The binder, a nanobody, covered a patch of helix, neighbouring strands and loops on a nuclear transport factor 2 family protein from Aestuariivirga sp. This surface mixed small and aromatic side chains with a few charged ones.

The target, possibly one domain of the protein: MGLDPVALVVSYHKALNRYDAEEVKRFFAPDARYLSPGVNGAIAGRDAIIAAFSAYFAEHPDQHAVDESIVALNPCAARSVWRLAATSTSTGEAYERRGTETVTFDESGLIVSVVVEDQ

The starting nanobody: QVQLVESGGSLVQPGGSLRLSCAASGRTLSHYIIGWFRQAPGKEREFVAAINWSSGSTNYADSAKGRFTLSRDNTKNTVYLQMNSLKPDDTAVYYCAAGFPFTPLTSTDSVNYWGQGTQVTVSS

This is the structural model for those sequences.
């Protein structure tokens, strides 16, 4: 395999924090899946994932995420424990989200799966 | 901007059925998860069910599983919540909500759009 999944997640999260949908797109395999447990459901396919990120960045321009730790689960996957600062759409006040994210890569280092679990 | 308008709230007897509608307008729904929250008097809004517009995938709160069913009509930009086997505990104002799949819709902090609400009352 020869991948460094921790380094790949670090790079991917930096692109997310720059709000650059075209940069983020380069991380994804064409048929990747993005899963958020509970109400958020799955997004299937790179094009749909990036279209959703583009709309999301426009509507949530002030969020910022920090990885508190990232560990390799195997040669092709890593899990982040993260926290994120944002503004509540309901109250307008600052709030914080916490959770985990597991990112799985194919042999070429492209993301095939992202699974997010909020705390 | 997305506008959400609920309809279909009514008084029904225990064991009865009711279908709520949430009509959306303003922009394409393909980026959103559309769902339902409810609020009983004196309680916080709680998640009921949600559907990913593009995939059709659904999620239900434990209280709704097996009794409530979500569906969508792409031609009318409408989500339906079919509620069966209604109980007095289901009495609440039901709100349609829209958010992104990147954030938990179970939290009101990241809901982008709310409807005005429709009252459901389950009473003999």
């Amino acid at each position: 395999m020869g991948l460094d999944p921790v380094a790949l997640v670090v790079s991917y999260h930096k692109a997310l924090n720059r709000y650059d949908a075209e940069e983020v797109k380069r991380f994804f395999a064409p048929d990747a899946r993005y899963l958020s447990p509970g109400v958020n459901g799955a997004i299937a396919g790179r094009d749909a994932i990036i279209a959703a990120f583009s709309a999301y960045f426009a509507e949530h321009p002030d969020q910022h995420a920090v990885d508190e730790s990232i560990v390799a689960l195997n040669p092709c996957a890593a899990r982040s424990v993260w926290r994120l600062a944002a503004t509540s759409t309901s109250t307008g006040e600052a709030y914080e989200r916490r959770g985990t994210e597991t990112v799985t890569f194919d042999e070429s280092g492209l993301i095939v799966s992202v699974v997010v679990e909020d705390q | 901007q997305v506008q959400l308008v609920e309809s279909g709230g009514s008084l029904v007897q225990p064991g009865g059925s009711l279908r709520l509608s949430c009509a959306a307008s303003g922009r394409t729904l393909s980026h959103y998860i559309i769902g339902w929250f409810r609020q009983a008097p004196g309680k916080e809004r709680e998640f009921v069910a949600a559907i990913n517009w593009s995939s059709g995938s659904t999620n239900y709160a434990d209280s709704a599983k097996g009794r409530f069913t979500l569906s969508r009509d792409n031609t009318k930009n409408t989500v339906y919540l079919q509620m069966n086997s209604l109980k007095p505990d289901d009495t609440a104002v039901y709100y349609c909500a829209a958010g992104f799949p990147f954030t938990p819709l179970t939290s009101t902090d990241s809901v982008n759009y709310w409807g005005q609400g429709t009252q459901v009352t389950v009473s003999s």

All structures and outcomes here were computed, and none was measured in a lab. Numbering runs sequentially along each chain rather than following an antibody scheme. Each variant was built on and compared with the incumbent, the best design up to that point.

## L105Y and V111Y

Two tyrosines in CDR3, L105Y and V111Y, were predicted to impair binding. Leu105 had made no steady contact, while the backbone of Val111 had hydrogen-bonded to target Thr89. The variant could not be placed reliably on the target, leaving the cause unclear, and the starting design stayed.

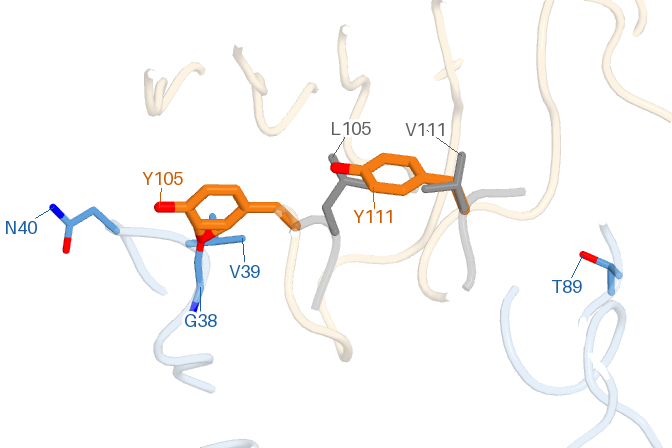
L105Y and V111Y near target Gly38, Val39, Asn40 and Thr89, with old side chains gray, new ones orange and target residues blue. Only one of the repeated predictions is pictured each time, with dashes for its possible hydrogen bonds; the text counts only contacts that most of the models share.

## H31Y, N59Q and P101I

Together, H31Y, N59Q and P101I were predicted to improve binding. In CDR1, Tyr31 lay against the same target helix residues as histidine had: Ala51, Ala52 and Ala55. In CDR2, Gln59 hydrogen-bonded to the backbone of target Val39 instead of Gly38. In CDR3, Ile101 kept proline's contact with target Ile43, but its backbone bond moved from Ser36 to Asn40. No single substitution could be credited, and all three entered the incumbent.

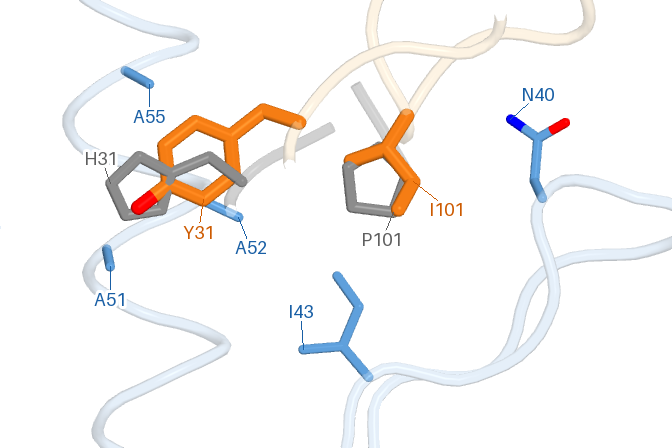
H31Y and P101I with target Asn40, Ile43, Ala51, Ala52 and Ala55.

## A50F

A50F in CDR2 ranked worse and was dropped. Alanine had grazed target Val39, yet phenylalanine found no lasting contact. Binder residues Ile33, Asn52 and Gln59 each lost a contact with target Val39 or Asn40, suggesting that the ring disturbed its neighbours.

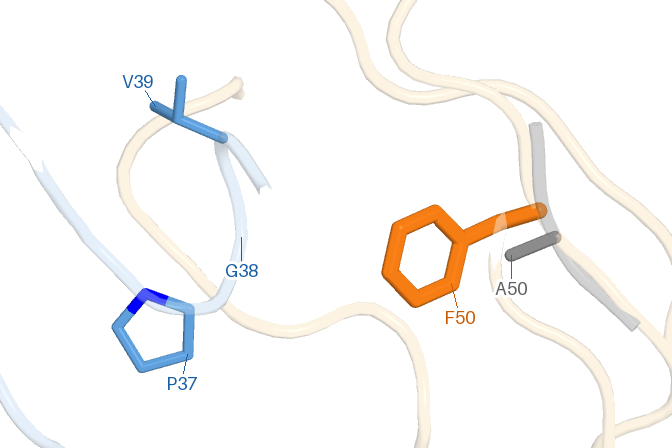
A50F beside target Pro37, Gly38 and Val39.

## N52L

Predicted affinity was higher with N52L, which was carried forward. Asparagine in this CDR2 position had hydrogen-bonded to the backbone of target Val39 and Asn40. Leucine instead rested on target Gly41, while binder Ser57 picked up a bond to the Asn40 backbone. Glycine leaves its backbone exposed, and covering that flat spot with a nonpolar group may have outweighed the lost bonds.

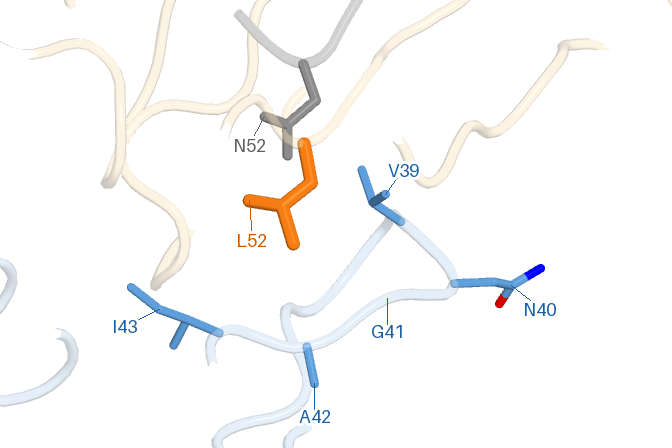
N52L along target residues Val39 to Ile43.

## Y31N, L52S and Q59N

Combining Y31N, L52S and Q59N brought a large predicted loss, so the incumbent stood. Asn31 reached only Ala52 of the target's alanine patch. Ser52 gave up target Gly41 and just brushed Val39, and Asn59 only skimmed Gly38 and Val39. All three side chains were smaller, so thinner packing was a plausible shared cause.

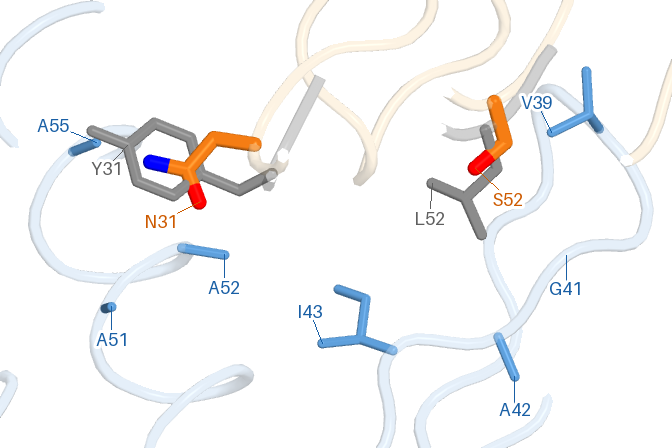
Y31N and L52S with target Val39, Gly41 to Ile43, Ala51, Ala52 and Ala55.

## Y31L, Q59N and T103F

The variant with Y31L, Q59N and T103F ranked far worse and was discarded. Leu31 no longer reached target Ala55, while Asn59 bonded to the backbone of target Gly38. In CDR3, Phe103 added target Trp82 and Leu84 to threonine's contacts with Tyr56 and Arg97. Elsewhere, hydrogen bonds to target Glu59, Arg97 and Ser88 disappeared. The loss could not be assigned to one substitution.

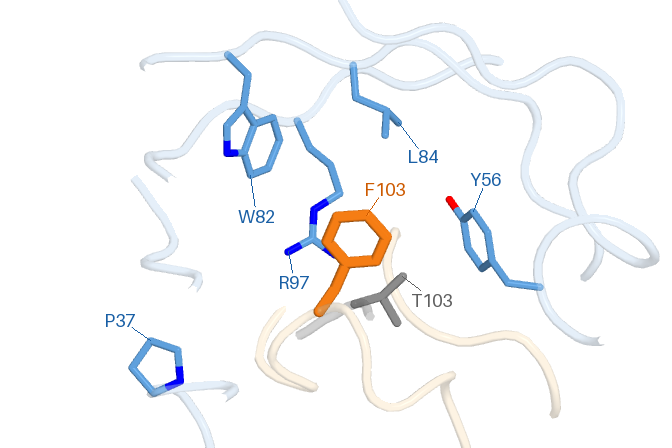
T103F among target Pro37, Tyr56, Trp82, Leu84 and Arg97.

## P104L

P104L in CDR3 was predicted to be strongly deleterious and was rejected. Proline had sat against target Pro37 and Asp118, but with leucine no dependable binding pose emerged. Proline's ring restricts the backbone, so it may have been holding the loop in shape.

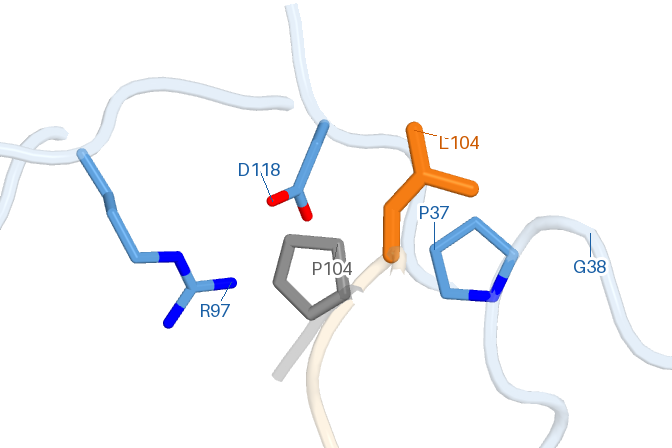
P104L near target Pro37, Gly38, Arg97 and Asp118.

## P104L and N112D

Pairing P104L with N112D also ranked far worse, and neither was kept. Asn112, late in CDR3, had hydrogen-bonded to target His60, but the variant's pose was too uncertain to read. Because P104L alone had done similar damage, this said little about aspartate.

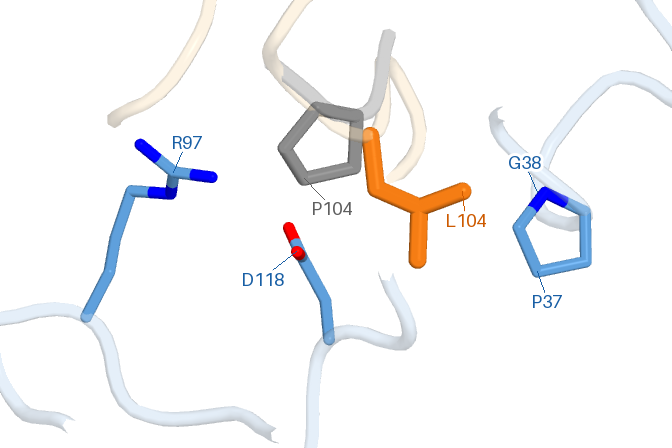
P104L in the double variant, with target Pro37, Gly38, Arg97 and Asp118.

## D109G

D109G in CDR3 lowered predicted affinity, leaving the incumbent unchanged. Aspartate had hydrogen-bonded to target Ser88 and Thr89 and leaned on Tyr95. Glycine managed only a backbone bond to Ser88, and binder Ser110 and Val111 lost bonds too. Removing the side chain probably loosened this stretch of loop.

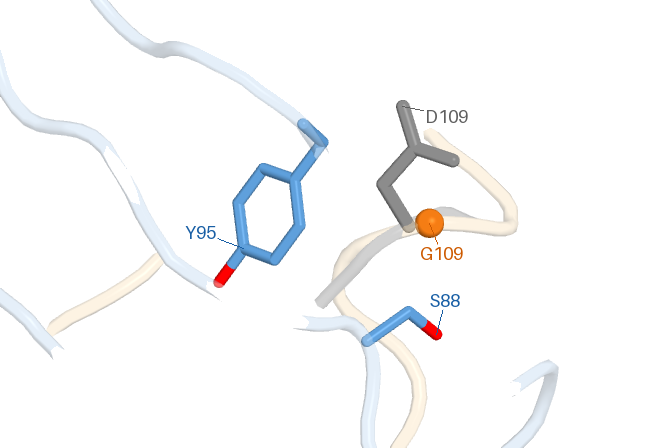
D109G beside target Ser88 and Tyr95.

## I33M

A large predicted loss followed I33M in CDR1, and isoleucine stayed. Both side chains touched target Val39, so the direct contact explained little. Binder Tyr32 lost its bond to target Glu59, and Ile101 its bond to target Ser36. Perhaps flexible methionine supported the loops less well than branched isoleucine.

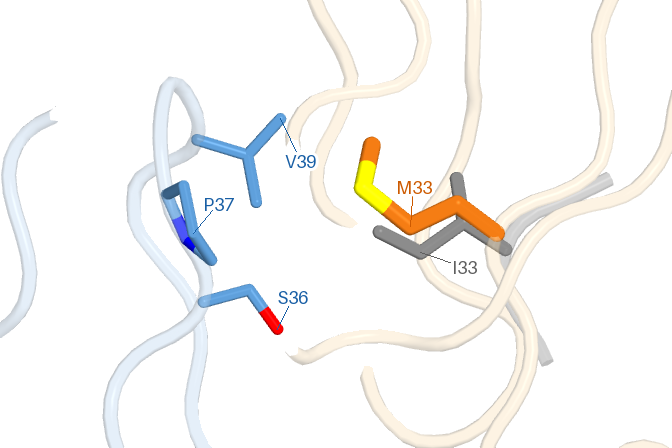
I33M with target Ser36, Pro37 and Val39.

## R27I, Y31V and S54V

R27I, Y31V and S54V were together predicted to impair binding severely and were set aside. Arg27 in CDR1 had held no stable contact in the incumbent, Tyr31 had covered the target's alanine patch, and Ser54 in CDR2 had grazed target Ala42 and Ile43. With no trustworthy pose for the variant, their effects could not be traced.

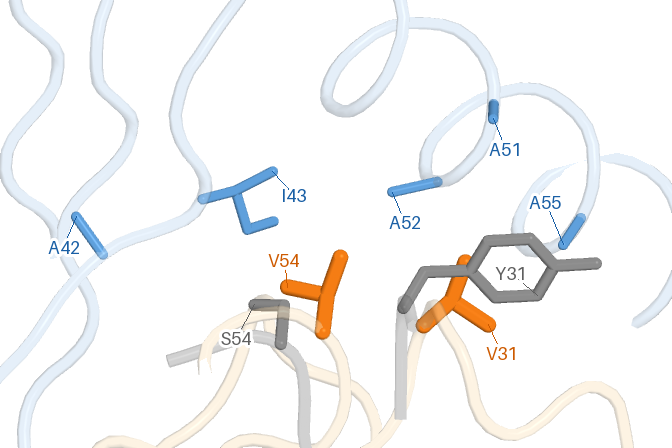
Y31V and S54V near target Ala42, Ile43, Ala51, Ala52 and Ala55.

## Q59G and N112D

Q59G with N112D gave a predicted gain and became the incumbent. The nanobody shifted on the target. Gly59 only brushed the target loop that glutamine had pressed against, while neighbouring Thr58 formed backbone hydrogen bonds with target Val39 and Asn40. Asp112 kept the bond to target His60 and added a salt bridge to Arg97. A closer backbone approach and the new charge pair could each have helped.

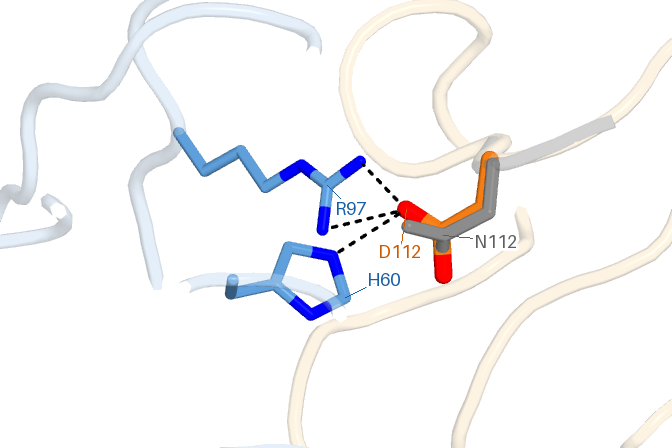
N112D with target His60 and Arg97, the old binder laid onto the new pose.

## L52N

The reversion L52N ranked far worse, so leucine remained. It had been covering target Gly41 and Ala42. Asparagine recovered its bonds to the backbone of target Val39 and Asn40, but the pose moved and binder Thr58 lost its own bonds to those residues. Nonpolar cover again appeared to suit position 52 better.

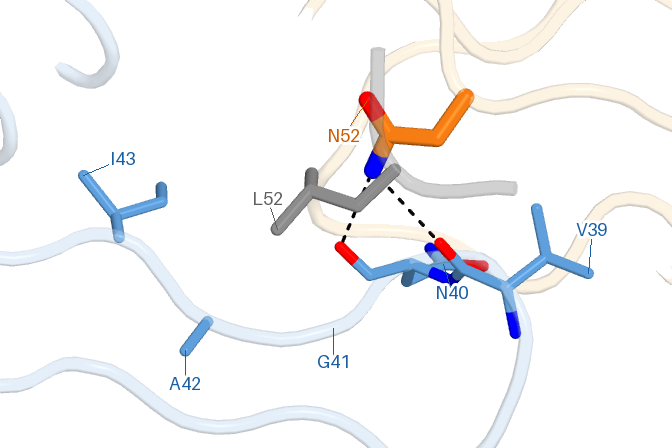
L52N along target residues Val39 to Ile43.

## P104L in the shifted pose

On this incumbent, P104L sharply lowered predicted affinity and was again rejected. Leucine kept proline's contacts with target Val116, Glu117 and Asp118 but missed Trp82. Binder Thr103 also lost Trp82, and Thr106 lost its bond to Asp118, consistent with proline organizing the loop.

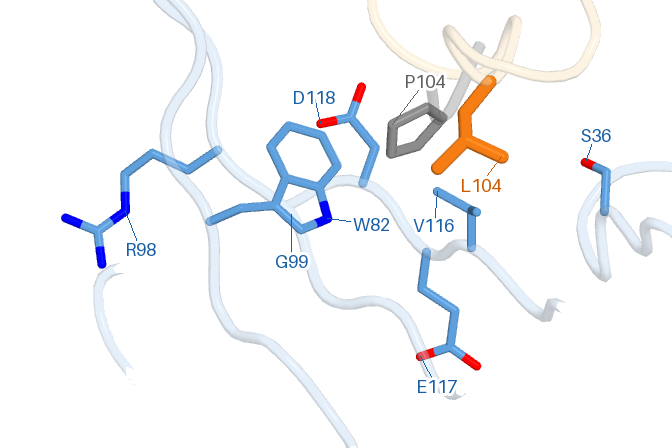
P104L among target Ser36, Trp82, Arg98, Gly99 and Val116 to Asp118.

## Y31A, S57Y and S107P

The combination of Y31A, S57Y and S107P was predicted to be highly deleterious and was not kept. It removed the ring lying on the target helix and replaced two serines that had lightly touched the target, Ser57 at Val39 to Gly41 and Ser107 at Asp118. No convincing pose resulted, so the cause stayed open.

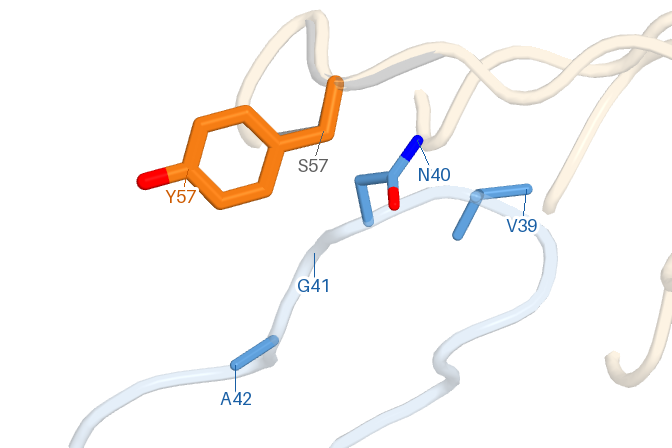
S57Y near target Val39 to Ala42, the variant laid onto the earlier design's pose.

## T103F

On its own, T103F was predicted to be beneficial and joined the incumbent. Threonine had touched target Trp82 and Arg97, and phenylalanine extended this to Tyr56 and Leu84. An aromatic ring plausibly filled this largely hydrophobic site better. Its earlier poor showing may have reflected the accompanying substitutions or the earlier pose.

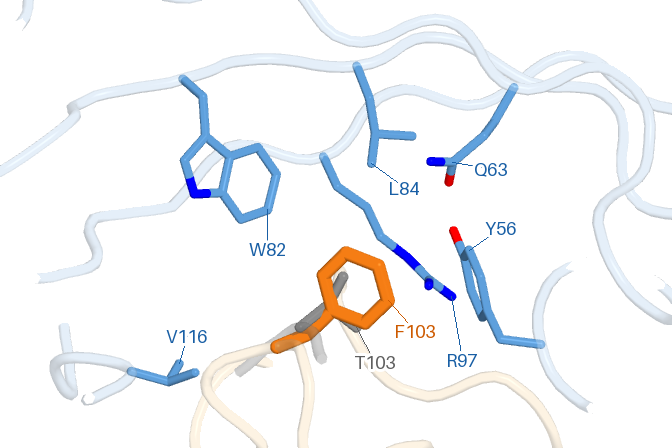
T103F among target Tyr56, Gln63, Trp82, Leu84, Arg97 and Val116.

## S57E and T106Y

S57E with T106Y ranked far worse and was dropped. Both replaced glancing contacts with closer ones: Glu57 met target Asn40 and Gly41, Tyr106 met Pro37 and Gly38, and each bonded to the target backbone. However, binder Thr58 lost its bond to target Asn40, and Ile101 its contact with Tyr34. The bulkier side chains may have displaced more useful interactions.

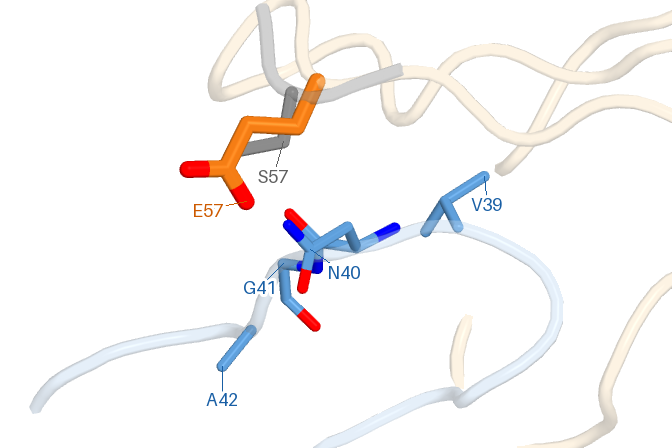
S57E beside target residues Val39 to Ala42.

## What the target wants

The best design overall carried H31Y, N52L, N59G, P101I, T103F and N112D. It ranked far better than the start, with a confidently predicted interface.

Its sequence: QVQLVESGGSLVQPGGSLRLSCAASGRTLSYYIIGWFRQAPGKEREFVAAILWSSGSTGYADSAKGRFTLSRDNTKNTVYLQMNSLKPDDTAVYYCAAGFIFFPLTSTDSVDYWGQGTQVTVSS

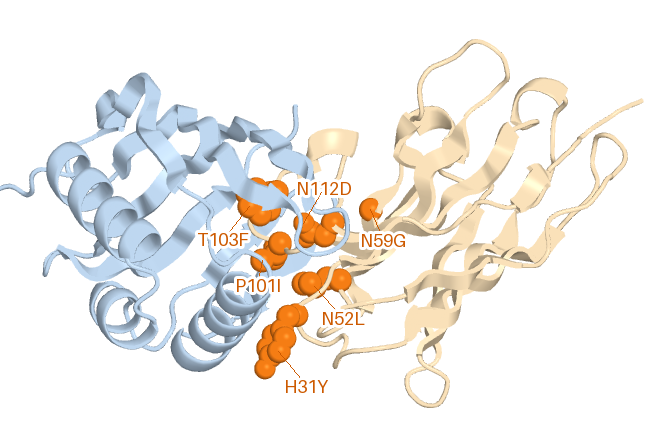
The final complex, with the target pale blue, the binder pale orange and changed side chains as orange spheres.

The predictions favored a hydrophobic CDR3 core. Phe100 and Phe102 lay on the target helix around Tyr56, Ile101 covered target Tyr34 and Ile43, and Phe103 reached target Trp82 and Leu84. Rigid Pro104 followed them, and in the other loops branched Ile33 and nonpolar Leu52 suited the target stretch from Val39 to Ala42.

Polar contacts bordered this core: binder Tyr32 and Tyr113 bonded to target Glu59, and Asp112 to target His60 and Arg97. Tyr31 on the alanine patch, Ile101, Gly59 and Asp112 all belonged to favored combinations, though none was tested alone.

The predictions argued against leucine at binder position 104, methionine at 33, asparagine at 52, glycine at 109 and phenylalanine at 50. Variants that shrank Tyr31 or enlarged Ser57 also fared poorly, always alongside other changes.